# Mutations in a minibinder against a putative aspartyl beta-hydroxylase

The target is a putative aspartyl beta-hydroxylase from bacteria.

Target sequence: MNAAFYPLDDFPPLARLADHCALIQREVAALQAPLLDIDRTDKPHQQVHAELDEHLRQGGSYGWLKGWGAAGGNRDWTQYPLLFQDTPLAPALAALPQTLALLQTLDGIKVASLARLAPHSFLSTHRHPEIRAEGLLQMHLTLSAASEANYAYLNVAGQFHQHQAGSAVIFDGSQDHFVVNASQAPRTILYLEFNKARAGR

Starting binder sequence: MYEHLSKKERLKVLFQRVAEILHKYFFDEEITKEEGKKEAKKIAEELGVSNKKLKALENMFFDSKPYLDEDGEVIKL

This is the structural model for those sequences.
Amino acid sequence: MNAAFYPLDDFPPLARLADHCALIQREVAALQAPLLDIDRTDKPHQQVHAELDEHLRQGGSYGWLKGWGAAGGNRDWTQYPLLFQDTPLAPALAALPQTLALLQTLDGIKVASLARLAPHSFLSTHRHPEIRAEGLLQMHLTLSAASEANYAYLNVAGQFHQHQAGSAVIFDGSQDHFVVNASQAPRTILYLEFNKARAGR
Amino acid sequence: MYEHLSKKERLKVLFQRVAEILHKYFFDEEITKEEGKKEAKKIAEELGVSNKKLKALENMFFDSKPYLDEDGEVIKL
């Protein structure tokens, strides 16, 4: 059976990315972006990107997508797309140039996004079978979380990781997992899906 | 003690308290899972939060089960 969590040091390029967490934190803290009326639920990435492109063509601003887990899109679980299949999304590159410069040093990144979980919010237990089928793993690099009374966690197959600012974890999201934020402040991560064989190089 | 909080605010308090109990049980190893569930039940009673909502939180936090109501629907806070 595959492990629930993998050592960060088994993936030196990702360990180096995590070493630059302070730079990413500062750039993301300055990000001003709206919540869009785009629900990513059950849509392939290409469809979501086409909806974003249309939104921009109509004069809209790039911003956060509503996540899954609520009818009409989850306002408490939102994503800001950065990079797809090693290629930056142009508006993200314009908004977060230093973060995207770091991501562009990597190889085998299927998805990179910011992911934000509101206070007193969660995504219940679920799994992504495509992670294993595509030879991928996932990474959470925690950019921000509550400084006091921080109760934000990832659980994979019954094992917990606490989201603490600057912490990183690599995990297999094809197994049962959930996230919770029982804190008074939002929790924001840099989220990656990456090719297990390629990203270790 | 909590009579001035709305139902939504009371549920948020319970959610945070259950997470605190999880931390004592899983990370600090100060209490057992069963001791944590007893504490959570006591707190839910004090807050006037229904057993249905408490059970949903316990299913997820303590048993890694989906956060569902008794009809199998996803419960949102």

Every structure and every effect on binding described here is a computational prediction, not a measurement.

## Step 1: E20R

Set against the starting design, the first reference, the E20R variant is predicted to be an equivalent binder. In the binder's first helix, arginine rests against the target's Tyr151 as Glu20 does, suggesting that the sign of the charge matters little. The reference stays.

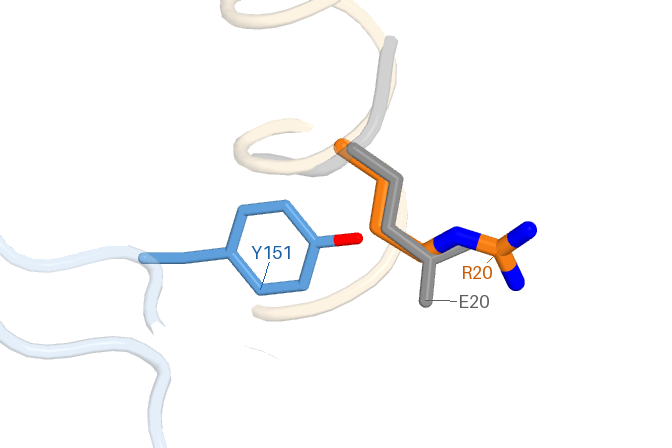
E20R beside target Tyr151, with the old side chain gray, the new one orange and the target blue. Here and below, any dashes link polar atoms that lie close in one sampled model; the text goes by what most predictions agree on, which may be fewer bonds.

## Step 2: F15V

Swapped into the reference, F15V impairs predicted binding and is dropped. The binder's Phe15, in the first helix, spans target residues His120, Ser121, Phe122, Asn181 and Ala182. Valine reaches only Phe122 and is probably too short to cover this patch.

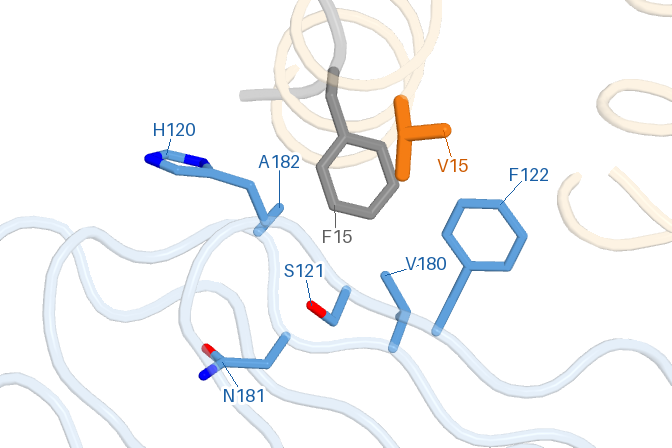
F15V with target His120, Phe122, Asn181 and Ala182.

## Step 3: E20L

Between the reference and the E20L variant, the better predicted binder is the reference, which stays. Leucine still meets target Tyr151, but the binder's neighboring Ala19 loses that contact. Since arginine is tolerated, position 20 may prefer a flexible side chain with a polar tip.

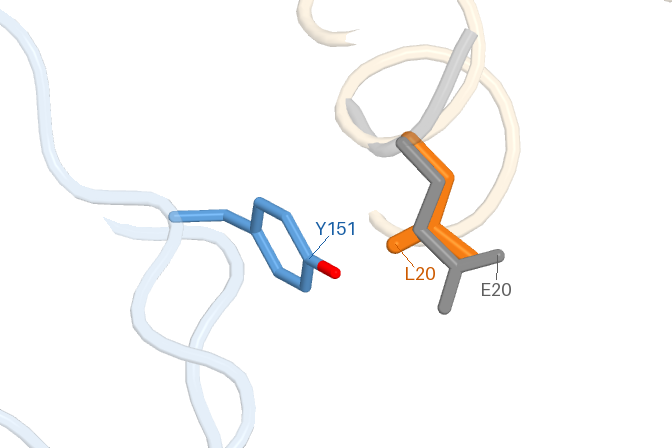
E20L next to target Tyr151.

## Step 4: A19Q and Y67T

Together, A19Q and Y67T leave the binder's modelled hold far looser, and neither is kept. In the reference, binder Ala19 lies against target Tyr151, and binder loop residue Tyr67 against target Phe122. The variant cannot be placed reliably on the target, so its contacts offer no explanation.

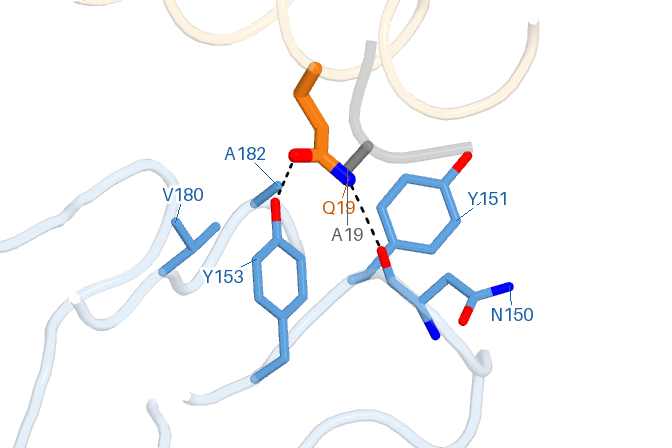
A19Q among target Tyr151, Tyr153 and Val180.

## Step 5: F15Y

F15Y is likely a wash and is not adopted. Tyrosine preserves the ring's contacts and adds hydrogen bonds to the target backbone at Ser121 and Asn181. Meanwhile, binder Ser64 and Lys65 lose their backbone hydrogen bonds to target Thr125, which may offset the gain.

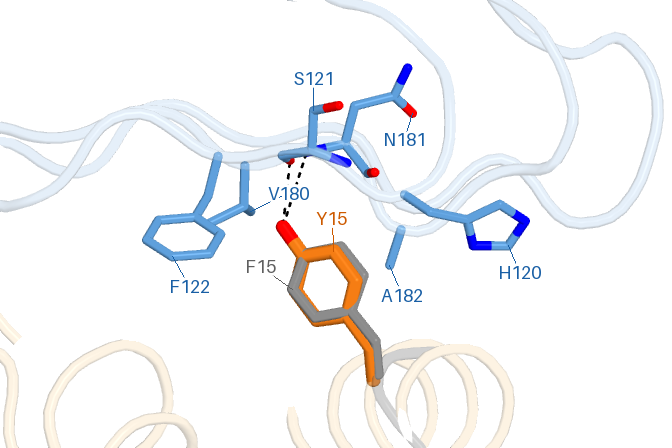
F15Y with target His120, Ser121, Phe122 and Asn181.

## Step 6: Q16A and F27I

In the calculation, Q16A with F27I appears to compromise binding, so the reference stands. Binder position 16 gives up its hydrogen bond to target Gln184. Further along the helix, Phe27 covers target Tyr153, Phe160 and Gln162, whereas isoleucine only grazes Tyr153. Either loss could be responsible.

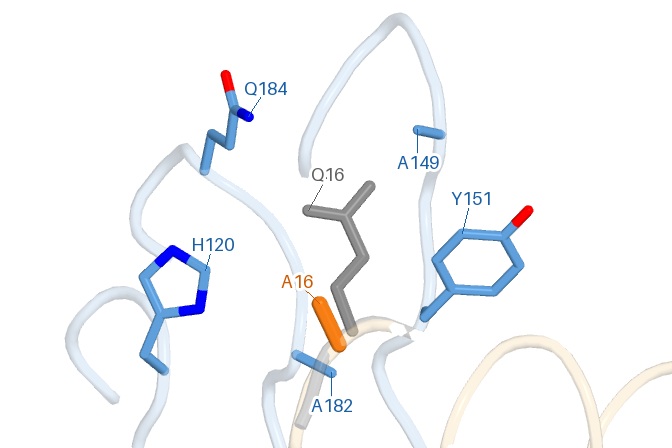
Q16A near target His120, Ala182 and Gln184.

## Step 7: F15S and K65Q

The variant carrying F15S and K65Q is predicted to be a far weaker binder than the reference and is discarded. Serine retains only a faint touch on target Ala182, and the binder loop loses its backbone hydrogen bonds to target Thr125. Given F15V, the missing ring probably contributes, although the mutations are not separated.

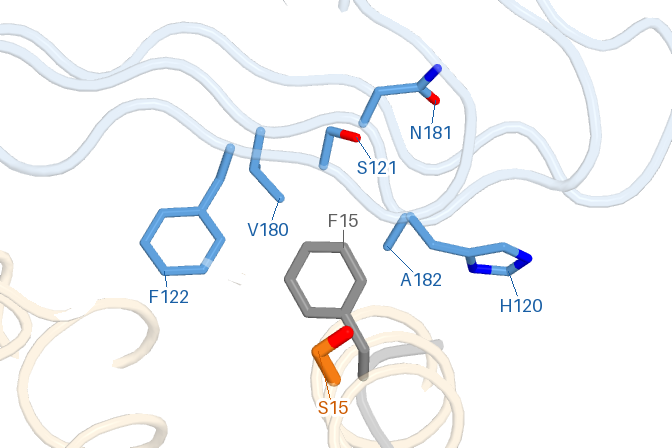
F15S facing target His120, Phe122 and Ala182.

## Step 8: L22F

Introduced into the reference, L22F greatly boosts predicted binding, and the variant becomes the new reference. This first-helix position keeps the same target partners, Tyr153 and Phe160, while binder Phe61 also comes to touch Tyr153. A broad, flat ring plausibly fills the space beside these aromatic residues better than leucine does.

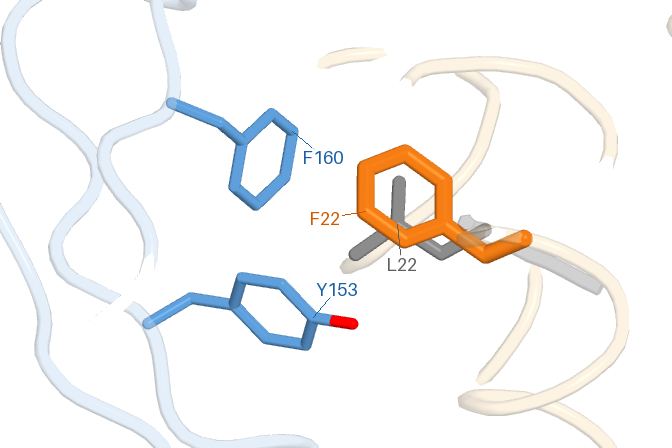
L22F beside target Tyr153 and Phe160.

## Step 9: F26Y

Of the reference and its F26Y variant, the better computed binder is the variant, which is carried forward. One helical turn from position 22, the ring still lies against target Phe160, and tyrosine adds a hydrogen bond to that residue's backbone. The hydroxyl seems to supply a polar anchor without sacrificing packing.

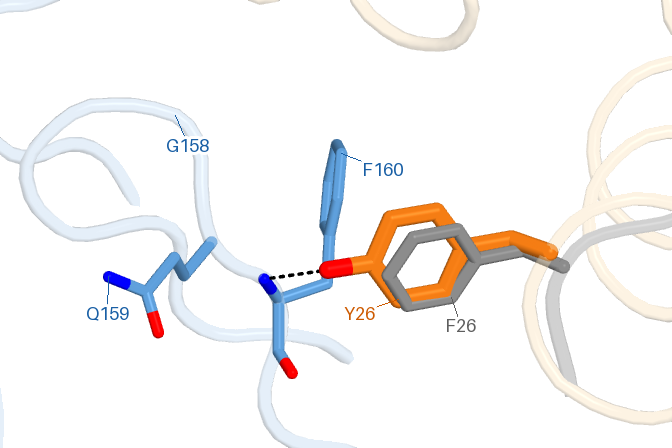
F26Y with target Gly158, Gln159 and Phe160.

## Step 10: S64G

S64G leaves the predicted hold on the target about as it was and is not retained. In the current reference, the binder's loop residue Ser64 forms a hydrogen bond with target Asn155. Glycine makes no lasting contact, so that bond appears to contribute little.

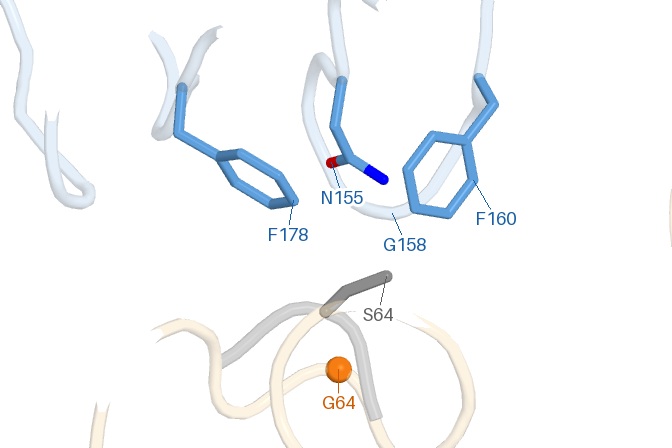
S64G near target Asn155, Phe160 and Phe178.

## Step 11: H23F

H23F is likely a large setback, and the reference stays. The binder's His23, in the first helix, touches target Tyr151 and forms a hydrogen bond with Tyr153. Phenylalanine contacts both, as well as Gln162, but cannot form that bond. Broader nonpolar contact seems a poor substitute for this polar pairing.

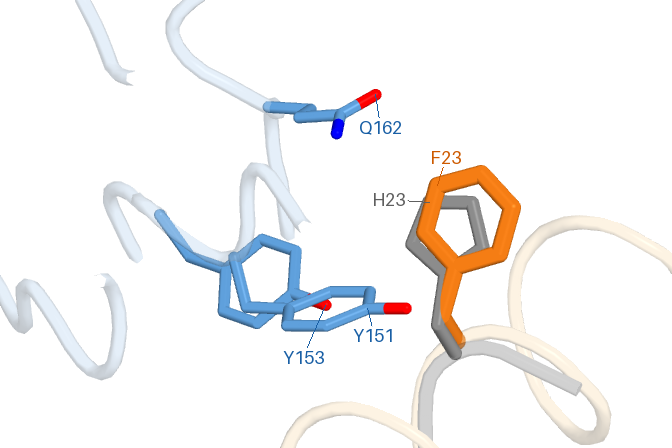
H23F among target Tyr151, Tyr153 and Gln162.

## Step 12: L68V

As modelled, L68V appears neutral and is left out. Neither side chain at this binder loop position engages the target consistently. The binder's Val74 loses contact with target Phe122 at no evident cost.

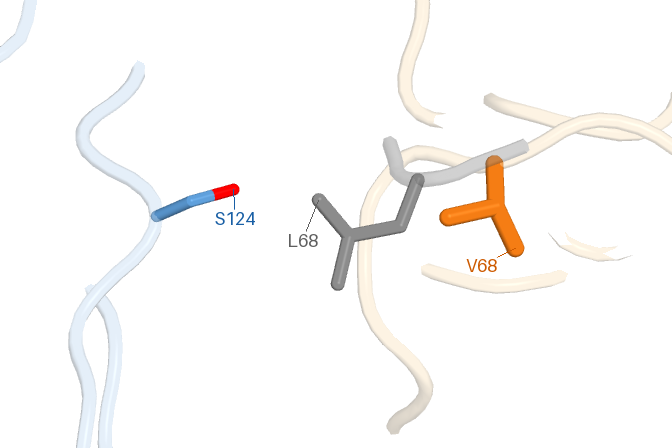
L68V shown with target Ser124.

## Step 13: Q16M and P66D

With Q16M and P66D, the variant is expected to bind about as well as the reference, which is retained. Methionine keeps glutamine's packing against target Tyr151 and Gln184 without the hydrogen bond, hinting that the bond is dispensable. In the binder loop, Pro66 contacts target Phe178, whereas aspartate merely brushes Thr125.

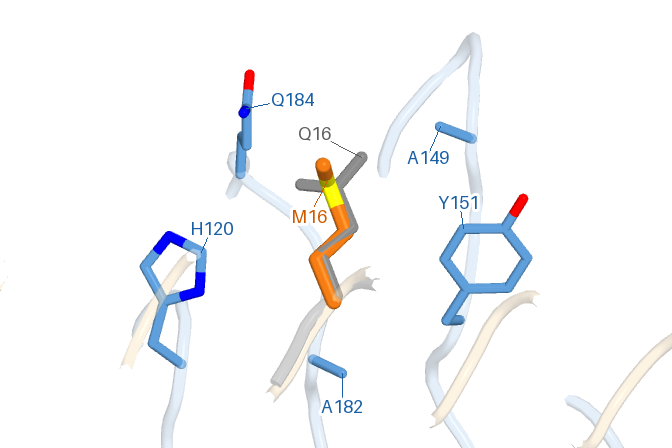
Q16M beside target Tyr151 and Gln184.

## Step 14: K12Y and F27W

Placed in the reference together, K12Y and F27W impair predicted binding and are dropped. Tyrosine, early in the first helix, meets target His120 as lysine does. Tryptophan keeps contact with target Tyr153, Phe160 and His161 and adds Gln162. These contacts do not explain the decline, and neither mutation can be singled out.

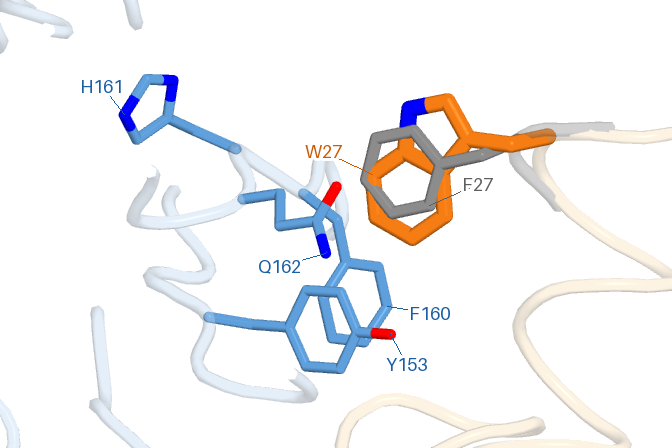
F27W with target Tyr153, Phe160, His161 and Gln162.

## Step 15: K12R and Y67P

Between the reference and the variant with K12R and Y67P, the prediction favors the variant, which becomes the reference. Arginine keeps the contact with target His120 and proline the one with Phe122, while binder Phe15 regains target Asn181. Proline may stiffen the loop, or arginine may fit His120 better, but the credit belongs to the pair.

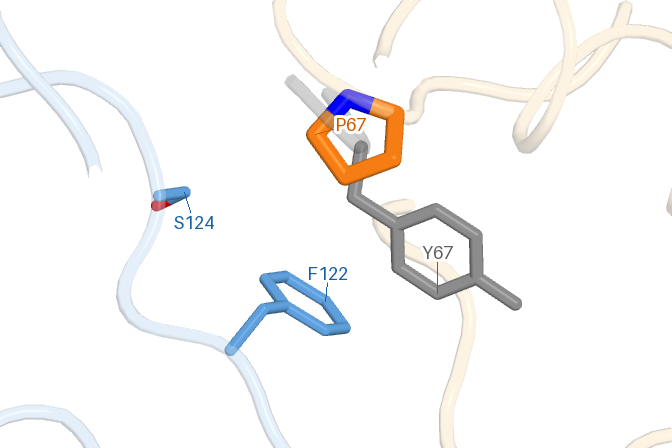
Y67P beside target Phe122 and Ser124.

## Step 16: H23L

H23L leaves the computed hold looser than that of the reference and is not kept. Leucine still touches target Tyr151 but forfeits the hydrogen bond to Tyr153. A new backbone hydrogen bond from binder Ala19 to that tyrosine apparently fails to compensate. As with H23F, histidine's polar ring seems to matter.

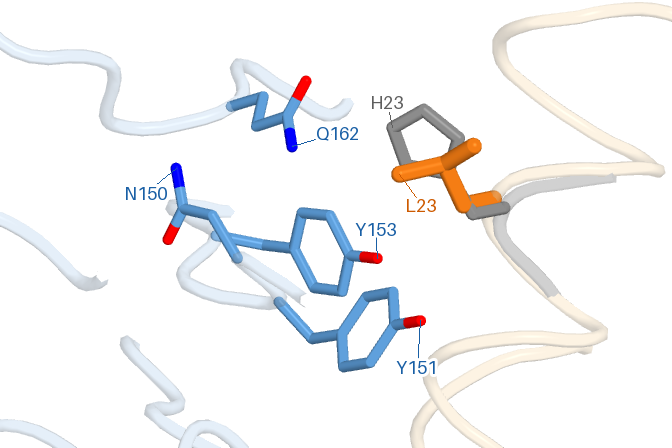
H23L among target Tyr151, Tyr153 and Gln162.

## Step 17: P66T

P66T likely makes little difference, and the reference stands. The binder's Pro66 now only skims target Thr125, and threonine makes similarly light contact with Ser124 and Thr125, consistent with a peripheral position.

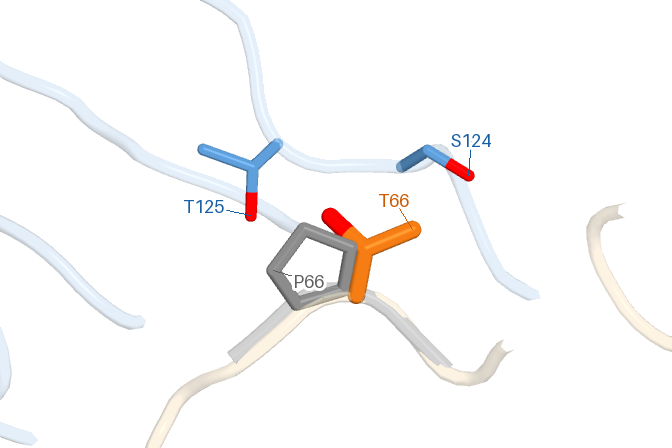
P66T near target Ser124 and Thr125.

## The final design and what the target favors

The best design carries K12R, L22F, F26Y and Y67P. It is predicted to bind far better than the starting design, and its interface is modelled with confidence.

Final binder sequence: MYEHLSKKERLRVLFQRVAEIFHKYYFDEEITKEEGKKEAKKIAEELGVSNKKLKALENMFFDSKPPLDEDGEVIKL

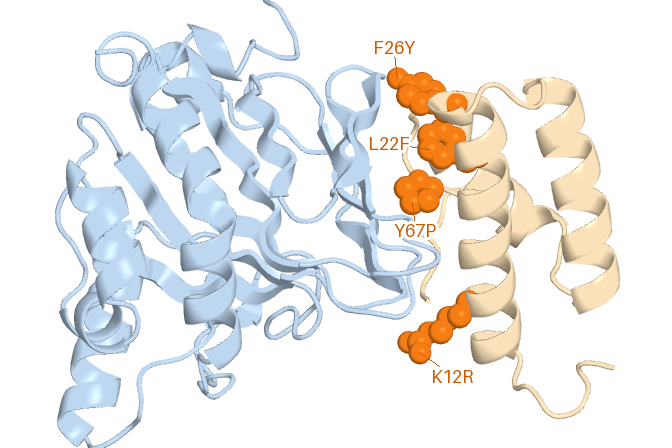
The final complex, with the target pale blue, the binder pale orange and the mutated side chains as orange spheres.

The predictions favor a helix that lays aromatic side chains across the target's strands. Binder position 15 calls for a ring, phenylalanine or tyrosine, over target His120, Asn181 and Ala182. Binder Phe22, the source of the largest gain, joins Phe27 against target Tyr153 and Phe160. Within this aromatic face, polar groups are favored at binder His23, which bonds to target Tyr153, and at binder Tyr26, which bonds to the backbone of target Phe160.

Met60 and Phe61 in the binder's third helix add nonpolar contact around target Val180, although neither is varied. Binder Arg12 and Pro67 are favored as a pair, against target His120 and Phe122 respectively. Binder position 20 accepts either charge, and loop positions 64, 66 and 68 tolerate the replacements tried.

The predictions argue against small side chains at binder position 15, leucine at 20 and nonpolar replacements for His23. They also disfavor A19Q with Y67T, Q16A with F27I, and K12Y with F27W, each judged only as a pair. Overall, they favor rings that fit the target's aromatic surface and preserve the polar pairings at positions 23 and 26 over side chains that simply touch more residues.